Side-chain swaps in a minibinder against PemK

The target was the growth inhibitor PemK, from Parvularculaceae.

Target sequence: MSLPDPVPGLVIRHAFLWSHEAARGQSEAAKTRPCAIVVAAAQGENGALRVTVAPITHSPPEDETTCVELPAEIARELGFDDDRQWLRFDELNYFDWPGFDLSPVPGESGRYDYGMLPRRFFETAKALILARIRAGKRTSIVNRNV

Starting minibinder sequence: MRFEEMSSEELRAAFRSILEAARRRGVAPTDETWEAGERYSDAELARLLEFAAEAGGSPIVMVSWFRFLLEDDR

Co-folded model of the target and the binder:
Amino acid sequence: MSLPDPVPGLVIRHAFLWSHEAARGQSEAAKTRPCAIVVAAAQGENGALRVTVAPITHSPPEDETTCVELPAEIARELGFDDDRQWLRFDELNYFDWPGFDLSPVPGESGRYDYGMLPRRFFETAKALILARIRAGKRTSIVNRNV
Amino acid sequence: MRFEEMSSEELRAAFRSILEAARRRGVAPTDETWEAGERYSDAELARLLEFAAEAGGSPIVMVSWFRFLLEDDR
């Protein structure tokens, strides 16, 4: 079994836990979903690789500042359906790679990633994340290592 | 500790200390990261530090976030 190297922009299938689920005391996600790696940090020579991910969802945002829509061509390149989808970055999970919540891509034995987000798209998300931080907007971050 | 409650001097010292700790652990801050201490208002720098602390809290994780967020794409 061969796992991908976790790098920013890589899309994996992760059991993403929403902040409202965590607030209700849930320790397990309701389902797995595509998630984009935002940051991967090596914690010293023998330390775990800490990965932070943002979910991709079909749920239209109520607040347009929290997300960026995936263009249909990017969704198709990743193997997604034709329905509208958003990378949502006001909700994050982090864990030590590879974690217990990583799942294989449906329909492909031994594959653990959907591929990479194009650089220009990912840079748009980066700029929006920073803008929200500087403006004092809140981001919910759930630790999955518990 | 809440970064928003620090004096300007304390805040900037904390920022530099985090960058130095990460550098000693092999994660070198970029020039853009070092410059943020001079460019950002006290409020903005405090918000950046608070976010990074919540996202994992270690100097290595915090500086990895700073490099991601602050580094210009070439």
């Amino acid at each position: 079994m061969s796992l991908p190297d976790p790098v920013p922009g890589l899309v994996i299938r992760h059991a993403f836990l929403w902040s409202h689920e965590a607030a209700r005391g849930q320790s397990e996600a309701a389902k797995t979903r595509p998630c984009a790696i935002v940051v991967a940090a090596a914690q010293g020579e023998n330390g775990a690789l800490r990965v932070t991910v943002a979910p991709i969802t079909h749920s239209p945002p109520e607040d347009e500042t929290t997300c960026v829509e995936l263009p249909a061509e990017i969704a198709r390149e990743l193997g997604f359906d034709d329905d509208r989808q958003w990378l949502r970055f006001d909700e994050l999970n982090y864990f030590d790679w590879p974690g217990f919540d990583l799942s294989p891509v449906p329909g492909e034995s031994g594959r653990y990633d959907y591929g990479m987000l194009p650089r220009r798209f990912f840079e748009t998300a980066k700029a929006l994340i920073l803008a929200r931080i500087r403006a004092g907007k809140r981001t919910s971050i759930v630790n999955r290592n518990v | 500790m809440r970064f928003e409650e620090m004096s300007s001097e304390e805040l900037r010292a904390a920022f530099r200390s985090i960058l130095e700790a990460a550098r000693r652990r092999g994660v070198a801050p970029t020039d853009e990261t070092w410059e943020a201490g001079e460019r950002y208002s006290d409020a903005e720098l405090a918000r950046l530090l608070e976010f990074a602390a919540e996202a994992g809290g270690s100097p290595i994780v915090m500086v990895s976030w700073f490099r991601f967020l602050l580094e210009d794409d070439r």

Every structure and effect described here came from a prediction model, not from measurement, and real binding may differ.

We began with F51I, in the binder's third helix, where the phenylalanine lay against the target's L92, I133, T139 and I141. For binding to the target, this swap was predicted to be detrimental. Isoleucine kept its other partners but fell short of L92, and contacts along the binder's fourth helix shifted a little. The ring's reach across this largely hydrophobic patch probably mattered, so F51 stayed.

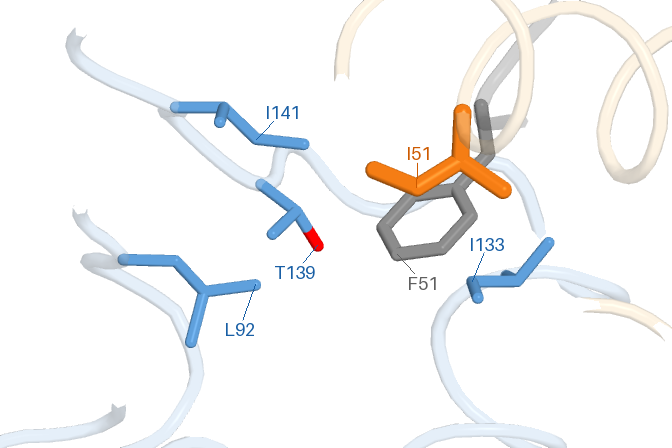
The F51I swap beside the target's L92, I133, T139 and I141, with the old side chain in gray, the new one in orange and target residues in blue. Each close-up shows one of several predicted models, with close polar atoms joined by dashes; the text goes by what most predictions agree on, which may be fewer bonds.

Next came E44Q, in the same helix. The glutamate rested against the target's R134 and formed a salt bridge with it. In this variant, the modelled interaction with the target was weakened. Glutamine only grazed R134. Since it is nearly the same size as glutamate, the missing negative charge was the likely cause, and we kept E44.

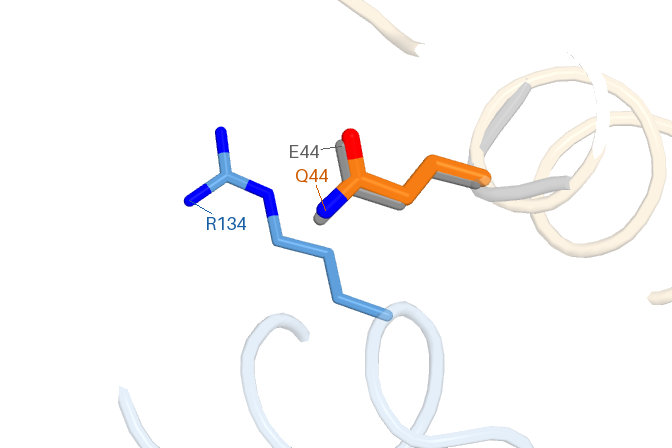
The E44Q swap, shown with the target's R134.

The following design paired I60A with W65F in the binder's fourth helix. I60 touched the target's Q43, while W65 spread over its V38, V39, T52 and L92. When we introduced both, what we saw was looser predicted binding. Alanine still met Q43, but phenylalanine reached only V39 and T52. A smaller ring covering less of these strands was a plausible explanation, although the alanine may have shared the blame. Neither swap was kept.

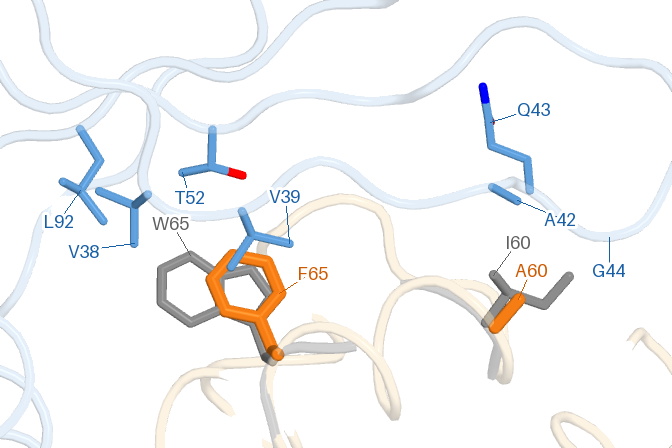
The W65F and I60A swaps near the target's V38, V39, Q43, T52 and L92.

Then came A55F with I60L. A55, in the binder's third helix, only brushed the target's T52, Y94 and I141, and I60 sat against Q43. Our calculations indicated that this pair favored complex formation. F55 settled against the target's T52, L92, Y94 and I141 and made a backbone hydrogen bond to its R50. L60 added the target's A42, while the binder's W65 gave up L92. The ring probably filled space that alanine had left empty, though we could not divide the credit between the swaps. Both were carried forward.

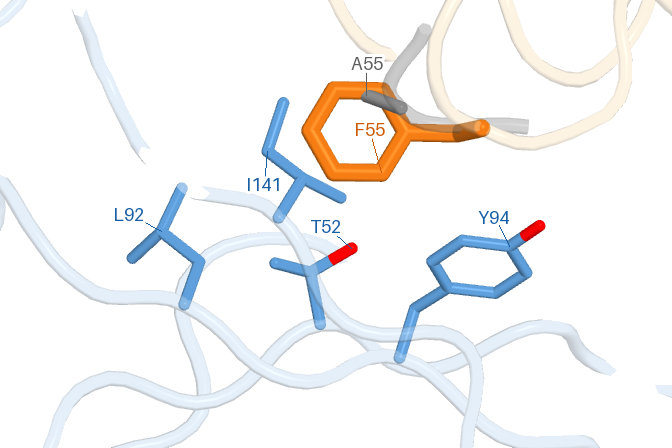
The A55F swap among the target's T52, L92, Y94 and I141.

From there we tried R47P with E71W. R47, in the binder's third helix, lay along the target's I133, A135 and G136 and hydrogen-bonded to the backbone of R134. E71, in the binder's tail, made a backbone hydrogen bond to the target's K126. Judged against the best design so far, this variant's predicted hold was far looser. W71 kept its bond, but P47 hardly reached I133, and the binder's Y40 and E44 both lost R134. Proline lacks the amide hydrogen that a helix needs, so it may have distorted this stretch, although E71W could also have contributed. We dropped both.

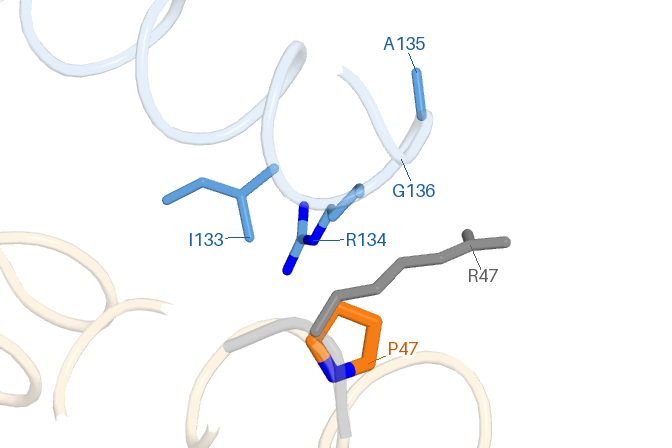
The R47P swap beside the target's I133, R134, A135 and G136.

Another design combined L48W with E71D. The binder's L48, in the third helix, made only glancing contact with the target's I133, and E71 had its backbone bond to K126. The computed verdict was that the pair was strongly destabilizing for binding. D71 preserved the bond and W48 reached the target's L130, but the binder's L70 lost L130 and its E44 no longer nestled against R134. The bulky ring may have crowded its neighbors, though an effect at position 71 could not be excluded. Neither swap went forward.

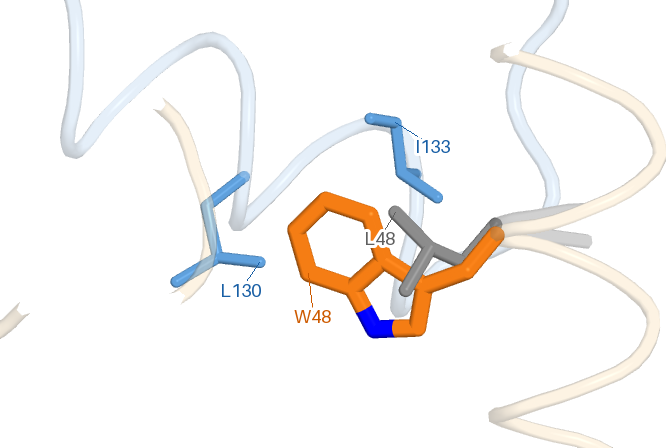
The L48W swap next to the target's L130 and I133.

We turned to F68V, in the binder's fourth helix. The phenylalanine touched the target's V38, V39, F122 and K126, with a backbone hydrogen bond to K126. For binding, this swap was predicted to be beneficial. Valine kept V39 and K126, bond included, but gave up V38 and F122. Elsewhere in the binder, W65 regained L92 and E71 lost its bond to K126. The contacts alone did not explain the gain, but perhaps the smaller side chain let the helix seat more comfortably. With V68 added, this became the best design so far.

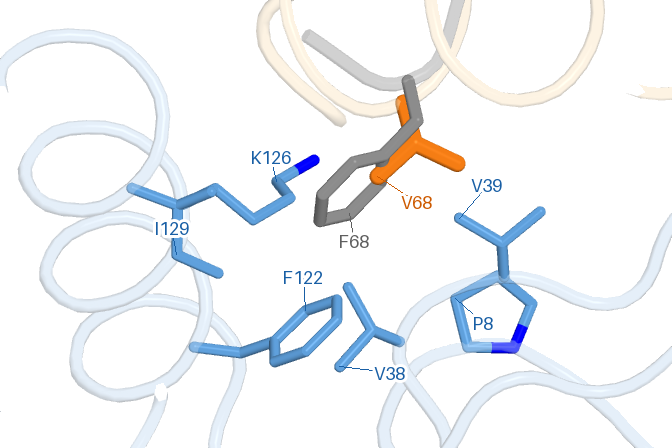
The F68V swap near the target's V38, V39, F122 and K126.

Next was L48K, at a binder leucine that only skimmed the target's L130 and I133. In this variant, the predicted interaction was greatly weakened. The model could not place the binder reliably, so there were no new contacts to interpret. A charge may have been costly in these hydrophobic surroundings, or the leucine may have supported the binder's own fold. Either would fit a position that also fared badly in the tryptophan design. L48 stayed.

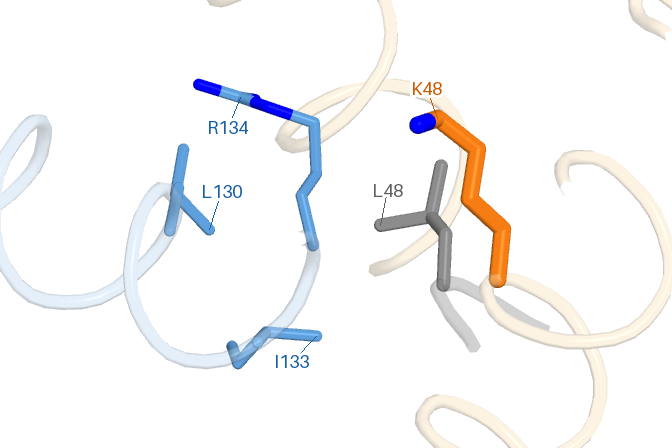
The L48K swap with the target's L130, I133 and R134.

We then combined Y40M with R47N. Y40, in a binder loop, leaned on the target's R134, while R47 touched I133 and G136 and bonded to the R134 backbone. With both introduced, what we saw was steady predicted binding. M40 still met R134. N47 lost G136 but stayed against I133 and hydrogen-bonded to the backbones of I133 and R134. Asparagine's amide could apparently stand in for arginine as a hydrogen-bond donor. The best design so far was unchanged.

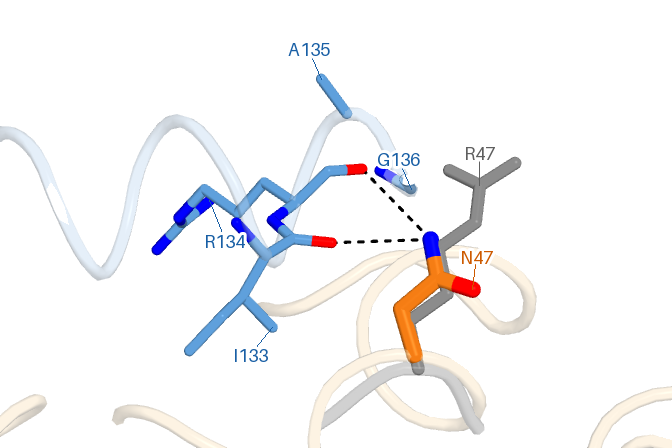
The R47N swap alongside the target's I133, R134, A135 and G136.

The next design carried V27L and D73P. V27, in a binder loop, scarcely met the target's A42. D73, in the tail, lay against the target's R119, made backbone hydrogen bonds with R119 and E123, and put its negative charge near that of E123. Our calculations indicated that the pair was neutral toward complex formation. L27 found no lasting partner, and P73 simply rested on E123. Relief from charge repulsion may have offset the lost bonds, or the tail may have mattered little. We kept neither swap.

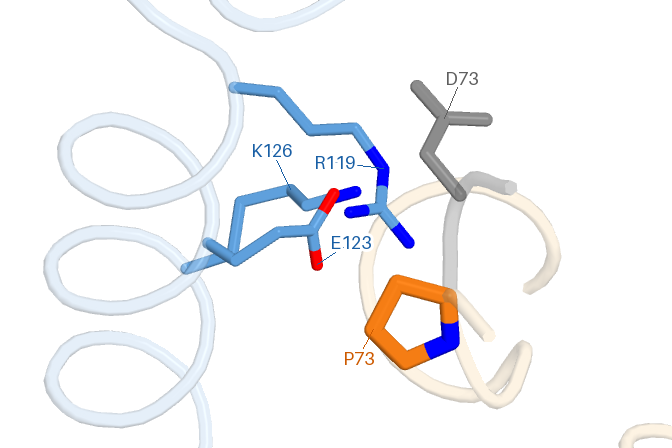
The D73P swap near the target's R119, E123 and K126.

We also tried R47N together with D73P, replacing the binder arginine beside the target's I133, R134 and G136 and the aspartate beside its R119 and E123. Against the best design so far, the modelled hold was neither firmer nor looser. N47 reproduced the arginine's contacts, and P73 again touched only E123. This suggested that neither original side chain was essential, but with nothing gained, both remained.

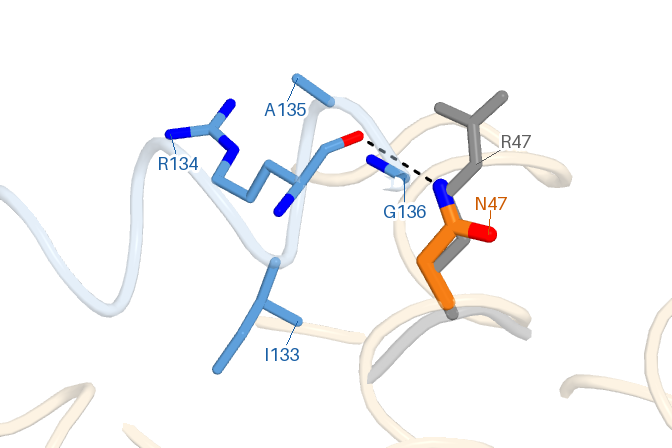
The R47N swap, drawn with the target's I133 through G136.

Then came E54Q, in the binder's third helix, where the glutamate lay against the target's I141. The computed verdict was neutral for binding. Glutamine touched I141 too. Unlike E44, this glutamate had no salt bridge to the target to lose, which probably explained why its charge was dispensable. The swap was not adopted.

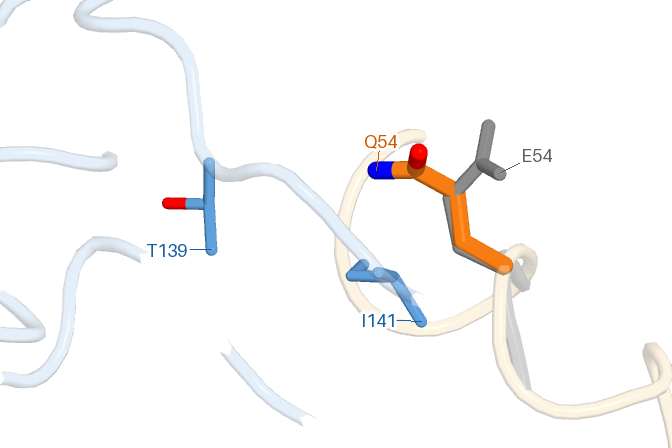
The E54Q swap beside the target's T139 and I141.

Another design joined Y40L to R47N. The binder's tyrosine rested on the target's R134, and its arginine bonded to that residue's backbone and touched I133 and G136. For binding, the combination was predicted to be neutral. L40 maintained the R134 contact, while N47 left G136 and bonded to the backbones of I133 and R134. As with methionine, a nonpolar side chain seemed to be enough at position 40. Neither swap was carried forward.

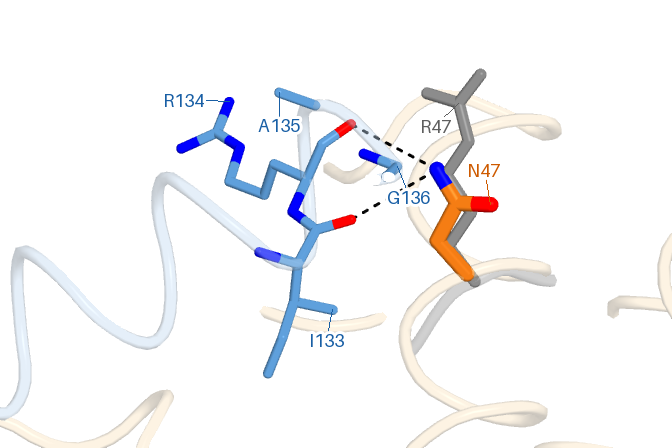
The R47N swap with the target's I133, R134, A135 and G136.

We next took R47N alone, again replacing the binder arginine that touched the target's I133 and G136 and bonded to the R134 backbone. In this variant, the predicted interaction was preserved. Asparagine made those same contacts, supporting the idea that a compatible hydrogen-bond donor mattered here more than length or positive charge. R47 was left in place.

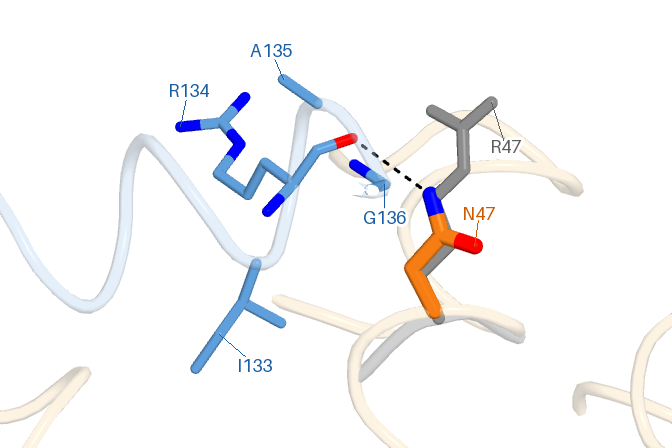
The R47N swap by the target's I133 through G136.

In the binder's fourth helix we tried S64T, where the serine touched the target's A41. When we introduced it, the expected binding held steady. Threonine reached the target's V39 as well, and the binder's D73 came to rest on E123, but W65 lost L92. There seemed to be room for an extra methyl group, with gains and losses perhaps cancelling. We stayed with serine.

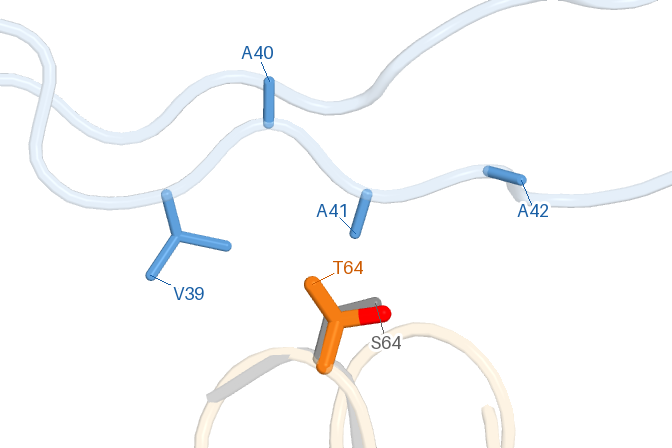
The S64T swap near the target's V39, A40, A41 and A42.

Then we paired Y40D with E44F. Both original binder residues lay against the target's R134, and E44 supplied the salt bridge. Our calculations indicated that this pair strongly disfavored complex formation. No trustworthy arrangement of the complex emerged, so any explanation was tentative. Removing the salt bridge, as E44Q had done, probably hurt, and an aspartate in place of the tyrosine evidently did not rescue it. Both swaps were discarded.

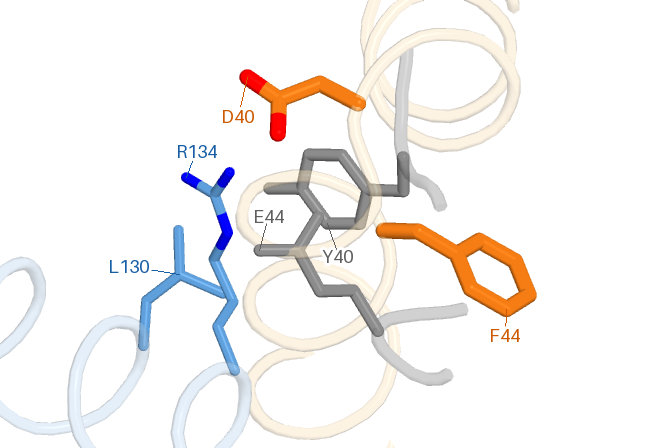
The E44F and Y40D swaps, overlaid on the earlier design's pose, with the target's L130 and R134.

We returned to the binder's position 55 with F55R. The phenylalanine touched the target's T52, L92, Y94 and I141 and made a backbone hydrogen bond to its R50. Compared with the best design so far, the predicted hold was looser. Arginine retained only I141, and the binder's F51, E54 and L60 lost L92, I141 and Q43, respectively. A flexible, charged side chain seemed a poor substitute for a ring on this largely nonpolar surface, so F55 stayed.

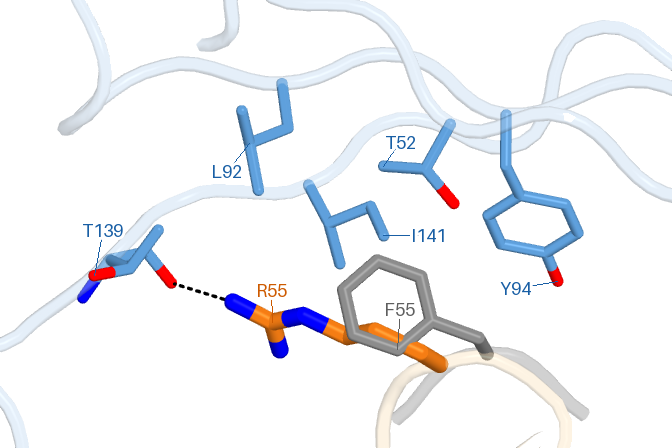
The F55R swap among the target's T52, L92, Y94, T139 and I141.

The best design overall carried A55F, I60L and F68V. It was predicted to bind better than the starting design, and its interface was modelled with confidence.

Final sequence: MRFEEMSSEELRAAFRSILEAARRRGVAPTDETWEAGERYSDAELARLLEFAAEFGGSPLVMVSWFRVLLEDDR

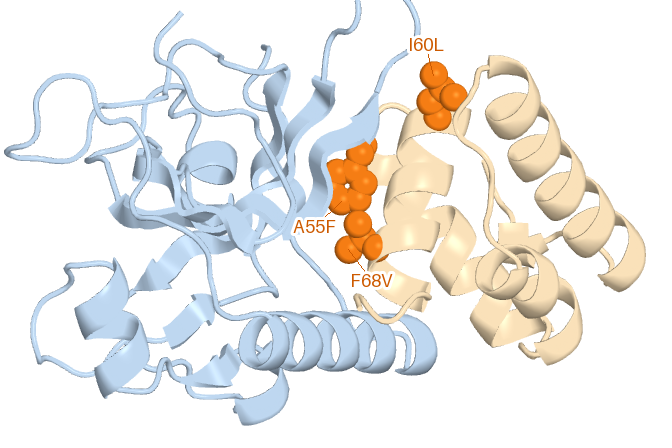
The whole final complex, with the target in pale blue, the binder in pale orange and the side chains that differ from the start as orange spheres.

So what did this target want? The predictions favored aromatic rings at binder positions 51 and 55, covering the target's surface around T52, L92, Y94 and I133. They also favored keeping tryptophan at 65 against the target's V38 and V39, with leucine at 60 beside its A42 and Q43, though neither was tested alone. Larger was not always better, since valine outperformed phenylalanine at binder position 68.

At the target's R134, the predictions favored a negatively charged glutamate at binder position 44, flanked by tyrosine or a sizeable nonpolar residue at 40 and a hydrogen-bond donor, arginine or asparagine, at 47. Binder positions 27, 54, 64 and 73 tolerated the swaps tried. The calculations argued against neutralizing E44, shrinking F51, or putting a positive charge at 48 or 55. Less certainly, because they came in pairs, they also warned against proline at 47, tryptophan at 48, aspartate at 40 and replacing E71.